Client: My target is a type II restriction endonuclease from Enterobacteriaceae: VSIKNDGHYFCRAGGNRPDGLNEPVTKDPDEQLIDRRRVEYDIFLLVEELHVLDIIKKGFDSVDEFIALANSVSNRRKSRAGKSLELHLEKLFIEHGLRHFSTQAVTEGNKKPDFLFPSAEAYHNVEFPVENLRMLAVKTTCKDRWRQILNEADKIHQVHLFTLQEGVSSAQYREMKDAGVRLVVPSTLHKKYPEAVREELITLGAFITELIELYAELS

The starting design is a 64-residue minibinder: MDLTSRLYRVLQMLLAAFEKMDEAEDNGDDDEEMEELEDEQARLLVIAAYLIERMKEEERRRRQ

Modelled complex:
Amino acid sequence: VSIKNDGHYFCRAGGNRPDGLNEPVTKDPDEQLIDRRRVEYDIFLLVEELHVLDIIKKGFDSVDEFIALANSVSNRRKSRAGKSLELHLEKLFIEHGLRHFSTQAVTEGNKKPDFLFPSAEAYHNVEFPVENLRMLAVKTTCKDRWRQILNEADKIHQVHLFTLQEGVSSAQYREMKDAGVRLVVPSTLHKKYPEAVREELITLGAFITELIELYAELS
Amino acid sequence: MDLTSRLYRVLQMLLAAFEKMDEAEDNGDDDEEMEELEDEQARLLVIAAYLIERMKEEERRRRQ
């Protein structure tokens, strides 16, 4: 881990050459996701501090004023975590060569799965083989909210759920599996899951590779 | 524009986004406007993390 190289990017950014750093991606997307979210959180905290610290230092005229600021800060931290995860995944899919997906596609009953593969057009095409359709739902944590995804795409009976959840019990995993849910979990988090469950987890890298291969014949 | 200048601009836009969200909360703006601001914030954060990764990779290559 090269943490020392990570924390000082302003000091180390002087060699910015316009030489086409559209490099082939050779990094493990599971590690990239975790690293990018850590950096994102550090940036968010820095900007938050720049924004609110002077207010805190000046103090407050009432307890209500203090509580209002604290609630605003807390709500922003929560809102950030959920919205950015989908965007990180989308960017990593493209960087790693998985370009056959749709976001914000509408399915039956005005449902909007986070990702449909290979596209919204394929999902609505009665001639496209249903067994080649995929859905990926995205939830930062999933113990209490995973069932919400089960009705987001009527044609797809086994859905994938990407999560950063640090473990679920074997019993809960069995419920998910029985309901047709497969878990995609970054490899670095697999050790947080029971051993019996770990063998059934899909890494982000494996998910991406599988779908690239599945859609290799599409244009 | 080099990666450092792009990152600086993104950080400035993030600060502006925080200010816009404060104003929206104070004015009681509807959920749609707040959601657009939250989406903008998320996009800017993802871009910033990407830029930092590129800067680290570029520096790593200079050492080689």

How does it sit?

Consultant: All structures and outcomes here come from computation, not from experiment. On binder helix 1, L14, L15 and F18 gather around target V47, while D22 and E25 pair with target R76. Helix 2 lays L45, A48, A49 and I52 along the target's R36 to F44 stretch, and brings E35, E38 and D39 to target K83.

Client: Take M21->Q/Q64->R. M21 rests against target R76; Q64 has no stable contact. Does this variant represent an improvement in binding?

Consultant: Yes, a predicted improvement, so it becomes the parent. Q21 and the backbone of binder F18 now hydrogen-bond to R76, while R64 stays free. An amide plausibly suits arginine better than methionine does, though neither mutation is tested alone.

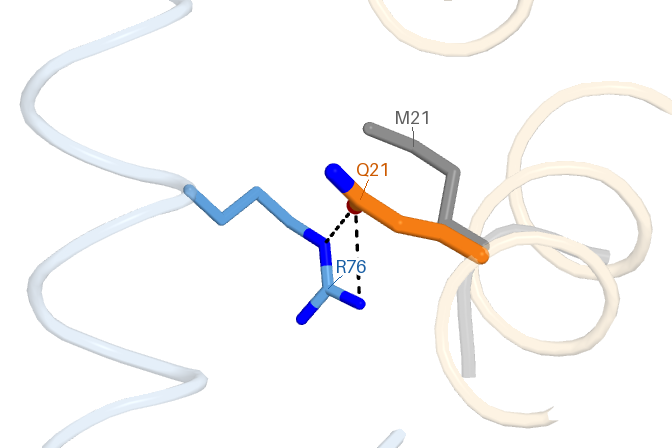
M21->Q beside target R76, with the old side chain gray, the new one orange and target residues blue. The close-ups each come from a single predicted structure, whose polar contacts are dashed; the text follows the consensus of the predictions, so the two can differ.

Client: R6 has no lasting partner, and A42 lies against target K83. Does R6->N/A42->W still hold on as well?

Consultant: No, it is predicted to hold on far less well. The binder sits differently, with W42 against target L21, L87, H88 and K91. Tryptophan probably cannot fit where alanine does.

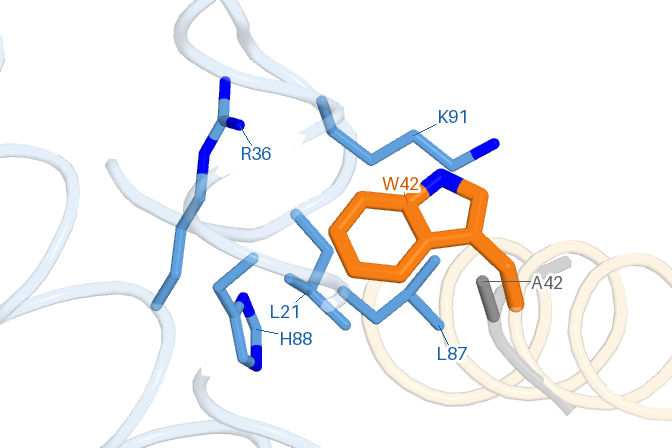
A42->W with target L21, L87, H88 and K91, the old binder overlaid on the new pose.

Client: F18 nestles among target F44, V47, E48, H51 and R76, and A49 against target R36, V39 and E40. Does F18->R/A49->K hold on more tightly?

Consultant: Seemingly not; its modelled grip loosens. In a different pose, R18 hydrogen-bonds to target N71 and K49 meets target V63. Long, charged side chains likely suit one or both original sites poorly.

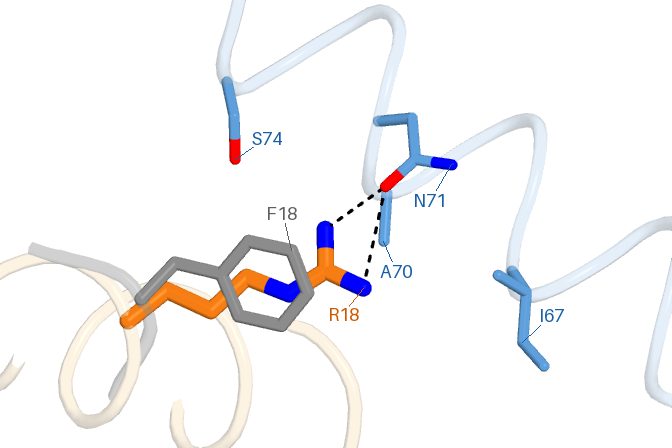
F18->R with target I67, A70, N71 and S74, the old binder overlaid on the new pose.

Client: E19 grazes target H51, and K56 grazes target V39. How does E19->P/K56->N stack up against the parent?

Consultant: Roughly level in the prediction. P19 leans on H51, and N56 has no steady partner. Proline usually strains a helix, but no net cost shows here.

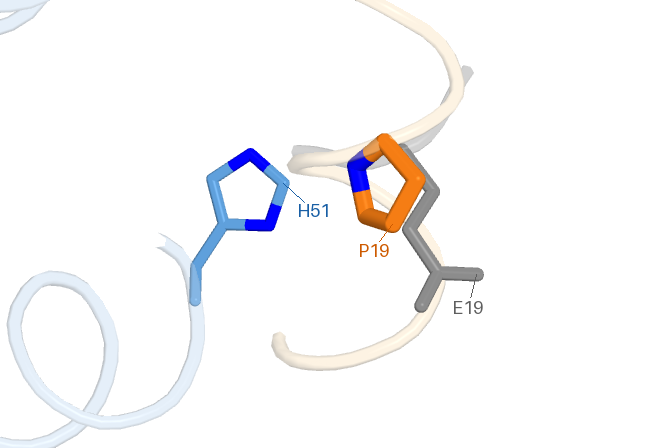
E19->P beside target H51.

Client: R9 makes no regular contact, and K56 only brushes target V39. Is binding preserved, improved or reduced following R9->Y/K56->Q?

Consultant: Preserved, as computed. Neither new residue engages the target steadily, which suggests both positions are peripheral.

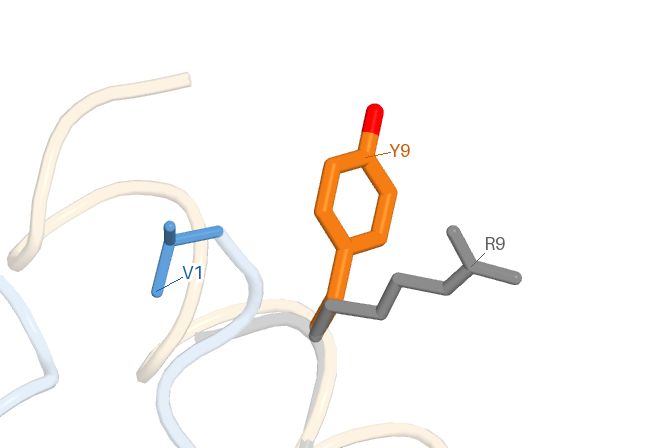
R9->Y near target V1.

Client: R6 is free, while E53 forms salt bridges with target K27 and R36 and a hydrogen bond with target Q32. What is your best estimate: does R6->H/E53->D strengthen, weaken or preserve binding?

Consultant: Preserves it, by this estimate. H6 skims target I3, and the shorter D53 keeps only R36. The links to K27 and Q32 look dispensable.

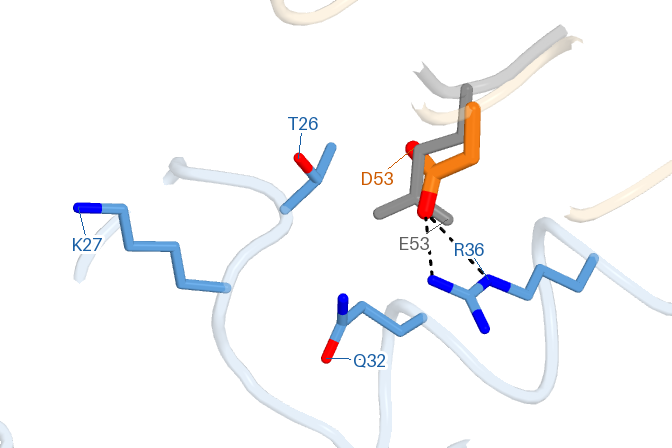
E53->D with target K27, Q32 and R36.

Client: E38 hydrogen-bonds to target S79 and rests on target K83; A49 sits against target R36, V39 and E40. Is E38->Y/A49->L an improvement?

Consultant: No, a large predicted regression. Y38 lies on target N75 and S79 without the hydrogen bond, L49 loses E40, and binder E35 parts from K83. Crowding at 49, the lost acid at 38, or both could be responsible.

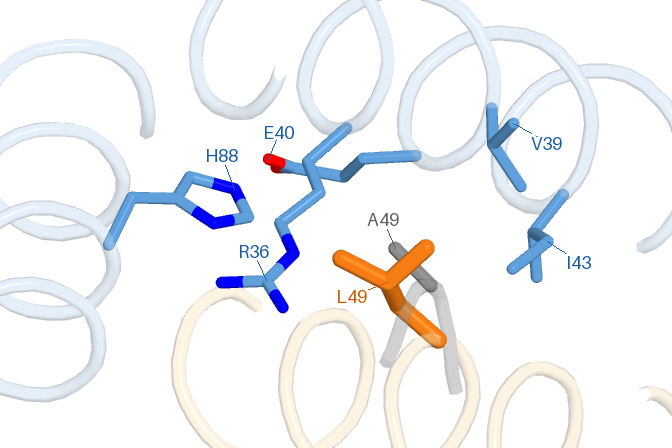
A49->L among target R36, V39, E40 and I43.

Client: E35 pairs with target K83, and A49 occupies that same niche. Does E35->W/A49->N hold on as well as the parent?

Consultant: No, its computed hold is much weaker. W35 hardly reaches K83, which also loses its salt bridge to binder D39. N49 hydrogen-bonds to the target's R36 backbone and touches its V39 and H88. That bond may not repay burying a larger, polar group.

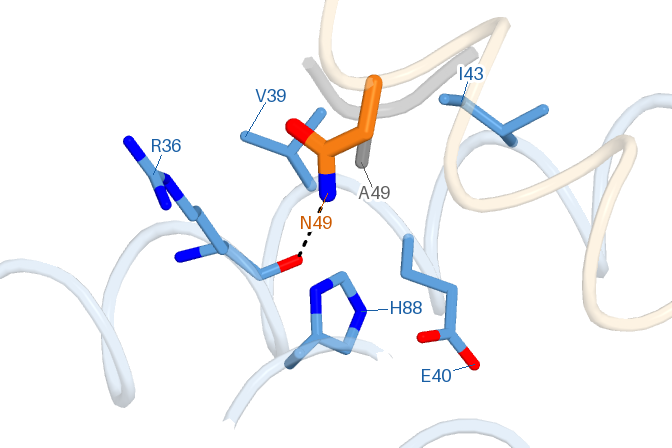
A49->N among target R36, V39, E40 and H88.

Client: F18 fills the site around target F44, V47 and R76, and E38 meets target S79 and K83. Does F18->V/E38->R grip more tightly?

Consultant: Seemingly not; the predicted grip loosens greatly. V18 only brushes target F44, R76 and R80. R38 reaches target L87 but puts positive charge beside K83, whose salt bridges to binder E35 and D39 vanish. Lost packing and repulsion are both plausible causes.

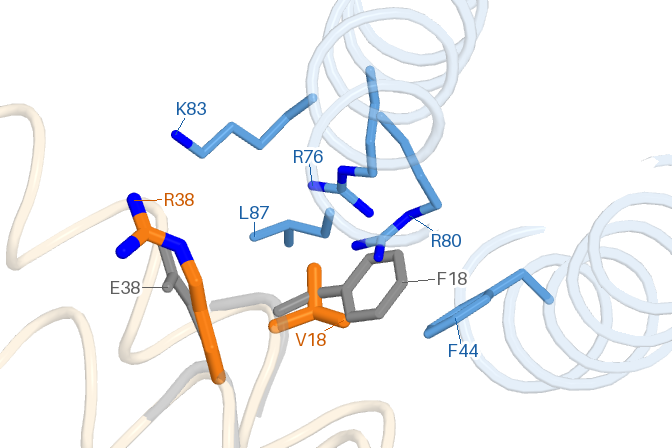
F18->V/E38->R with target F44, R76, R80, K83 and L87, the old binder overlaid on the new pose.

Client: Q21 hydrogen-bonds to target R76, and R54 has no fixed partner. How does Q21->Y/R54->H compare with the parent?

Consultant: Behind it on predicted binding. Y21 scarcely meets R76, the backbone bond from binder F18 also goes, and H54 stays free. Losing the hydrogen bonds to R76 is the likelier explanation.

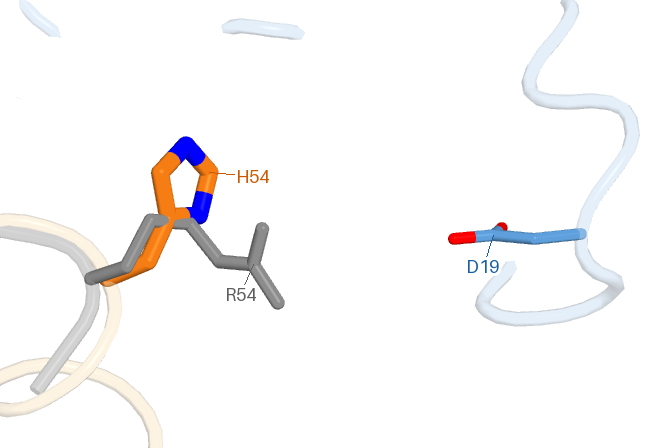
R54->H near target D19.

Client: R6 is unengaged, and E35 has its salt bridge to target K83. Is binding preserved, improved or reduced after R6->Y/E35->V?

Consultant: Preserved, the prediction says. Neither Y6 nor V35 keeps a contact, so that salt bridge appears expendable.

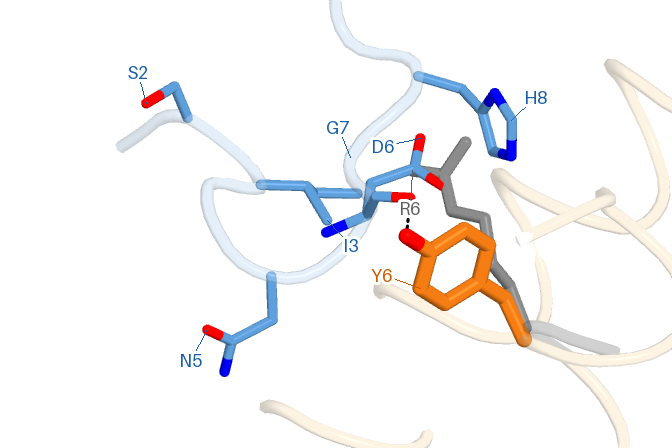
R6->Y near target S2, I3, N5 and H8.

Client: V10 has no steady contact, while E38 engages target S79 and K83. Would you estimate that V10->F/E38->T strengthens, weakens or preserves binding?

Consultant: Weakens it sharply, by this estimate. F10 finds no partner, and T38 loses S79 and only grazes K83. Threonine may lack the needed reach and charge, though a bulky F10 could also disturb the binder's own fold.

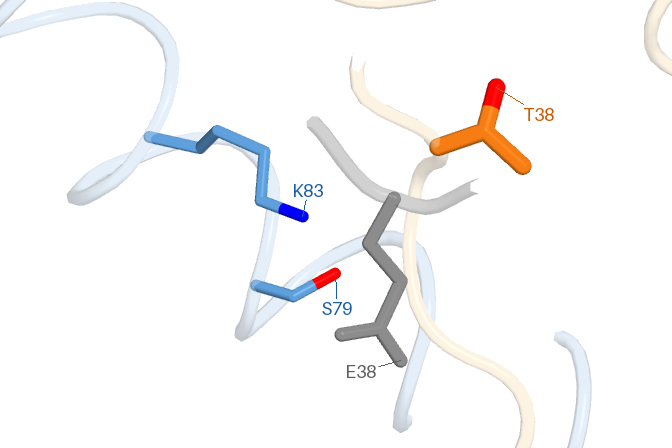
E38->T beside target S79 and K83.

Client: F18 sits among target F44, V47, E48, H51 and R76, and A42 against target K83. Does F18->Y/A42->E improve binding?

Consultant: No, it is a large predicted regression. No reliable pose emerges, so contacts cannot explain it. An added hydroxyl at 18 or a larger, charged group at 42 might not fit.

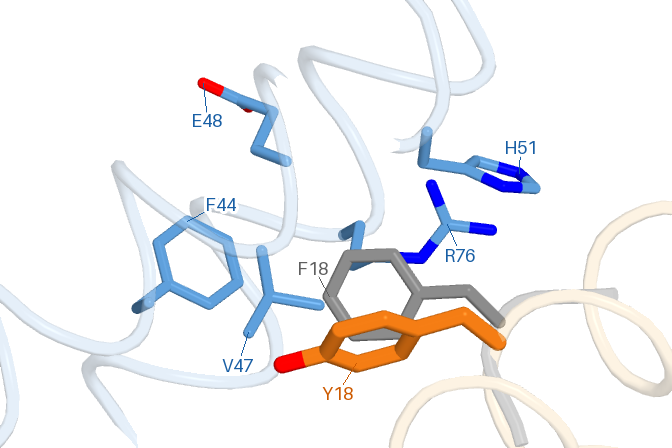
F18->Y with target F44, V47, E48, H51 and R76, the variant overlaid on the earlier design's pose.

Client: V46 touches target L87 and H88, and I52 touches target V39 and I43. Does V46->Y/I52->V hold on as well as before?

Consultant: No, far less well in the model. Y46 adds target K91 and V52 keeps its partners, but binder A49 slips off V39 and binder Y50 off target E95. The larger ring may push helix 2 out of place.

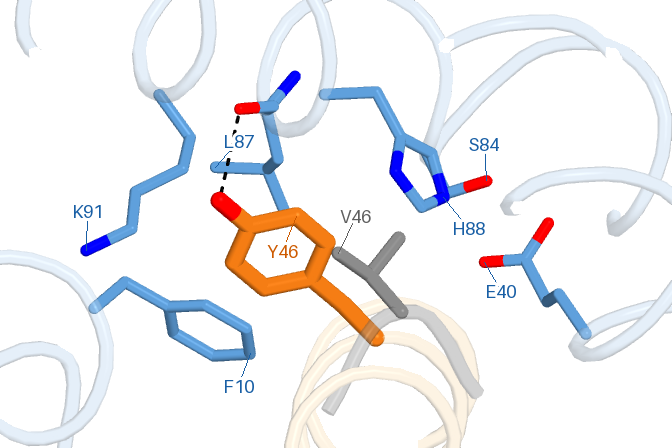
V46->Y with target S84, L87, H88 and K91.

Client: V10 lacks a target partner, and Q41 just reaches target R76. Does V10->M/Q41->K hold on more tightly?

Consultant: Seemingly not; its expected grip stays similar. M10 stays unengaged, and K41 brushes target F44 and R76. That arginine loses binder F18 but gains a salt bridge with binder E25, perhaps an even trade.

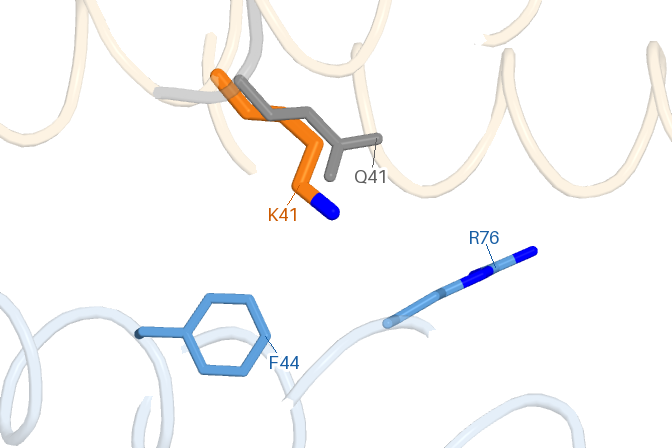
Q41->K near target F44 and R76.

Client: L11 lightly touches target I43 and V47, and E53 bonds to target K27, Q32 and R36. How does L11->I/E53->A stack up?

Consultant: Ahead on predicted binding, making it the new parent. I11 settles against V47, while A53 only skims R36. Better nonpolar packing may account for the gain, but the two mutations arrive together.

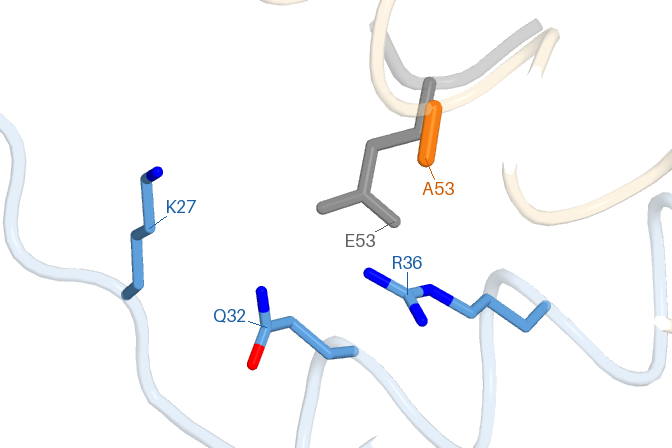
E53->A with target K27, Q32 and R36.

Client: A49 still sits against target R36, V39 and E40, and R64 is free. Is binding preserved, improved or reduced following A49->H/R64->W?

Consultant: Greatly reduced, as predicted, with no trustworthy pose to read contacts from. Histidine is probably too large, consistent with the leucine, asparagine and lysine variants at 49.

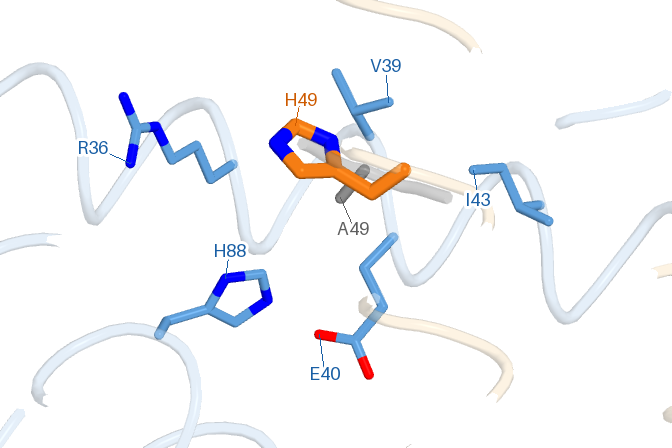
A49->H with target R36, V39, E40 and I43.

Client: A53 skims target R36, and R54 has no stable contact. What is your estimate for A53->E/R54->M: stronger, weaker or preserved binding?

Consultant: Preserved, by this estimate, so the parent stays. E53 regains its bonds to target K27, Q32 and R36, and M54 is free. Those bonds seem to bring little net benefit, perhaps because water competes for them. This hints that I11 matters more than A53, without proving it.

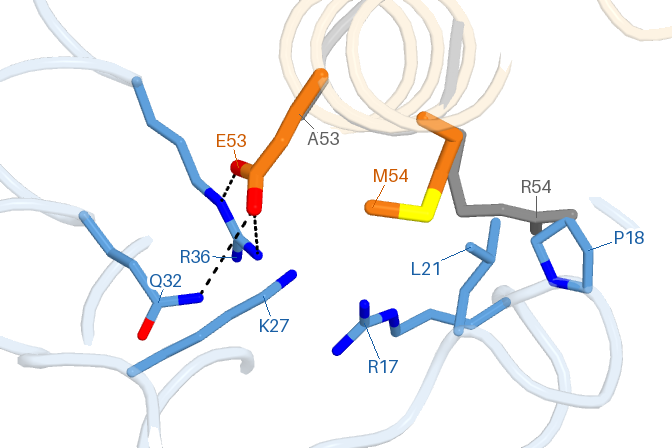
A53->E/R54->M with target K27, Q32 and R36, the old binder overlaid on the new pose.

Client: Which design is best overall?

Consultant: The one carrying L11->I/M21->Q/E53->A/Q64->R, with a confidently modelled interface and far better predicted binding than the start: MDLTSRLYRVIQMLLAAFEKQDEAEDNGDDDEEMEELEDEQARLLVIAAYLIARMKEEERRRRR

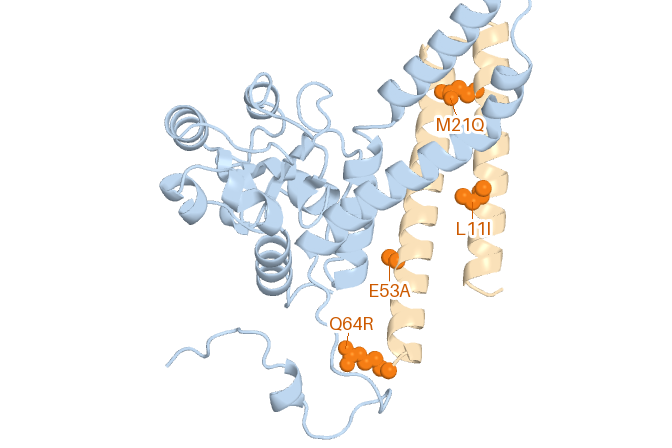
The final complex, target pale blue and binder pale orange, with side chains that differ from the start as orange spheres.

Client: What does this target want from a binder?

Consultant: Since the mutations come in pairs, single-position lessons are inferences. On helix 1, the predictions favor nonpolar I11, L14 and L15 around target V47, phenylalanine at 18, and polar Q21 and acidic D22 facing target R76.

On helix 2, they favor glutamate at 38 near target S79, alanine at 42 and 49, and compact valine at 46, with L45, A48 and I52 covering target I43. Binder positions 6, 9, 35, 53 and 56 tolerate some change.

They argue against adding bulk at 42, 46 or 49, replacing F18 or E38, and giving up the hydrogen bond at 21. A close fit appears to count for more than extra salt bridges at the rim.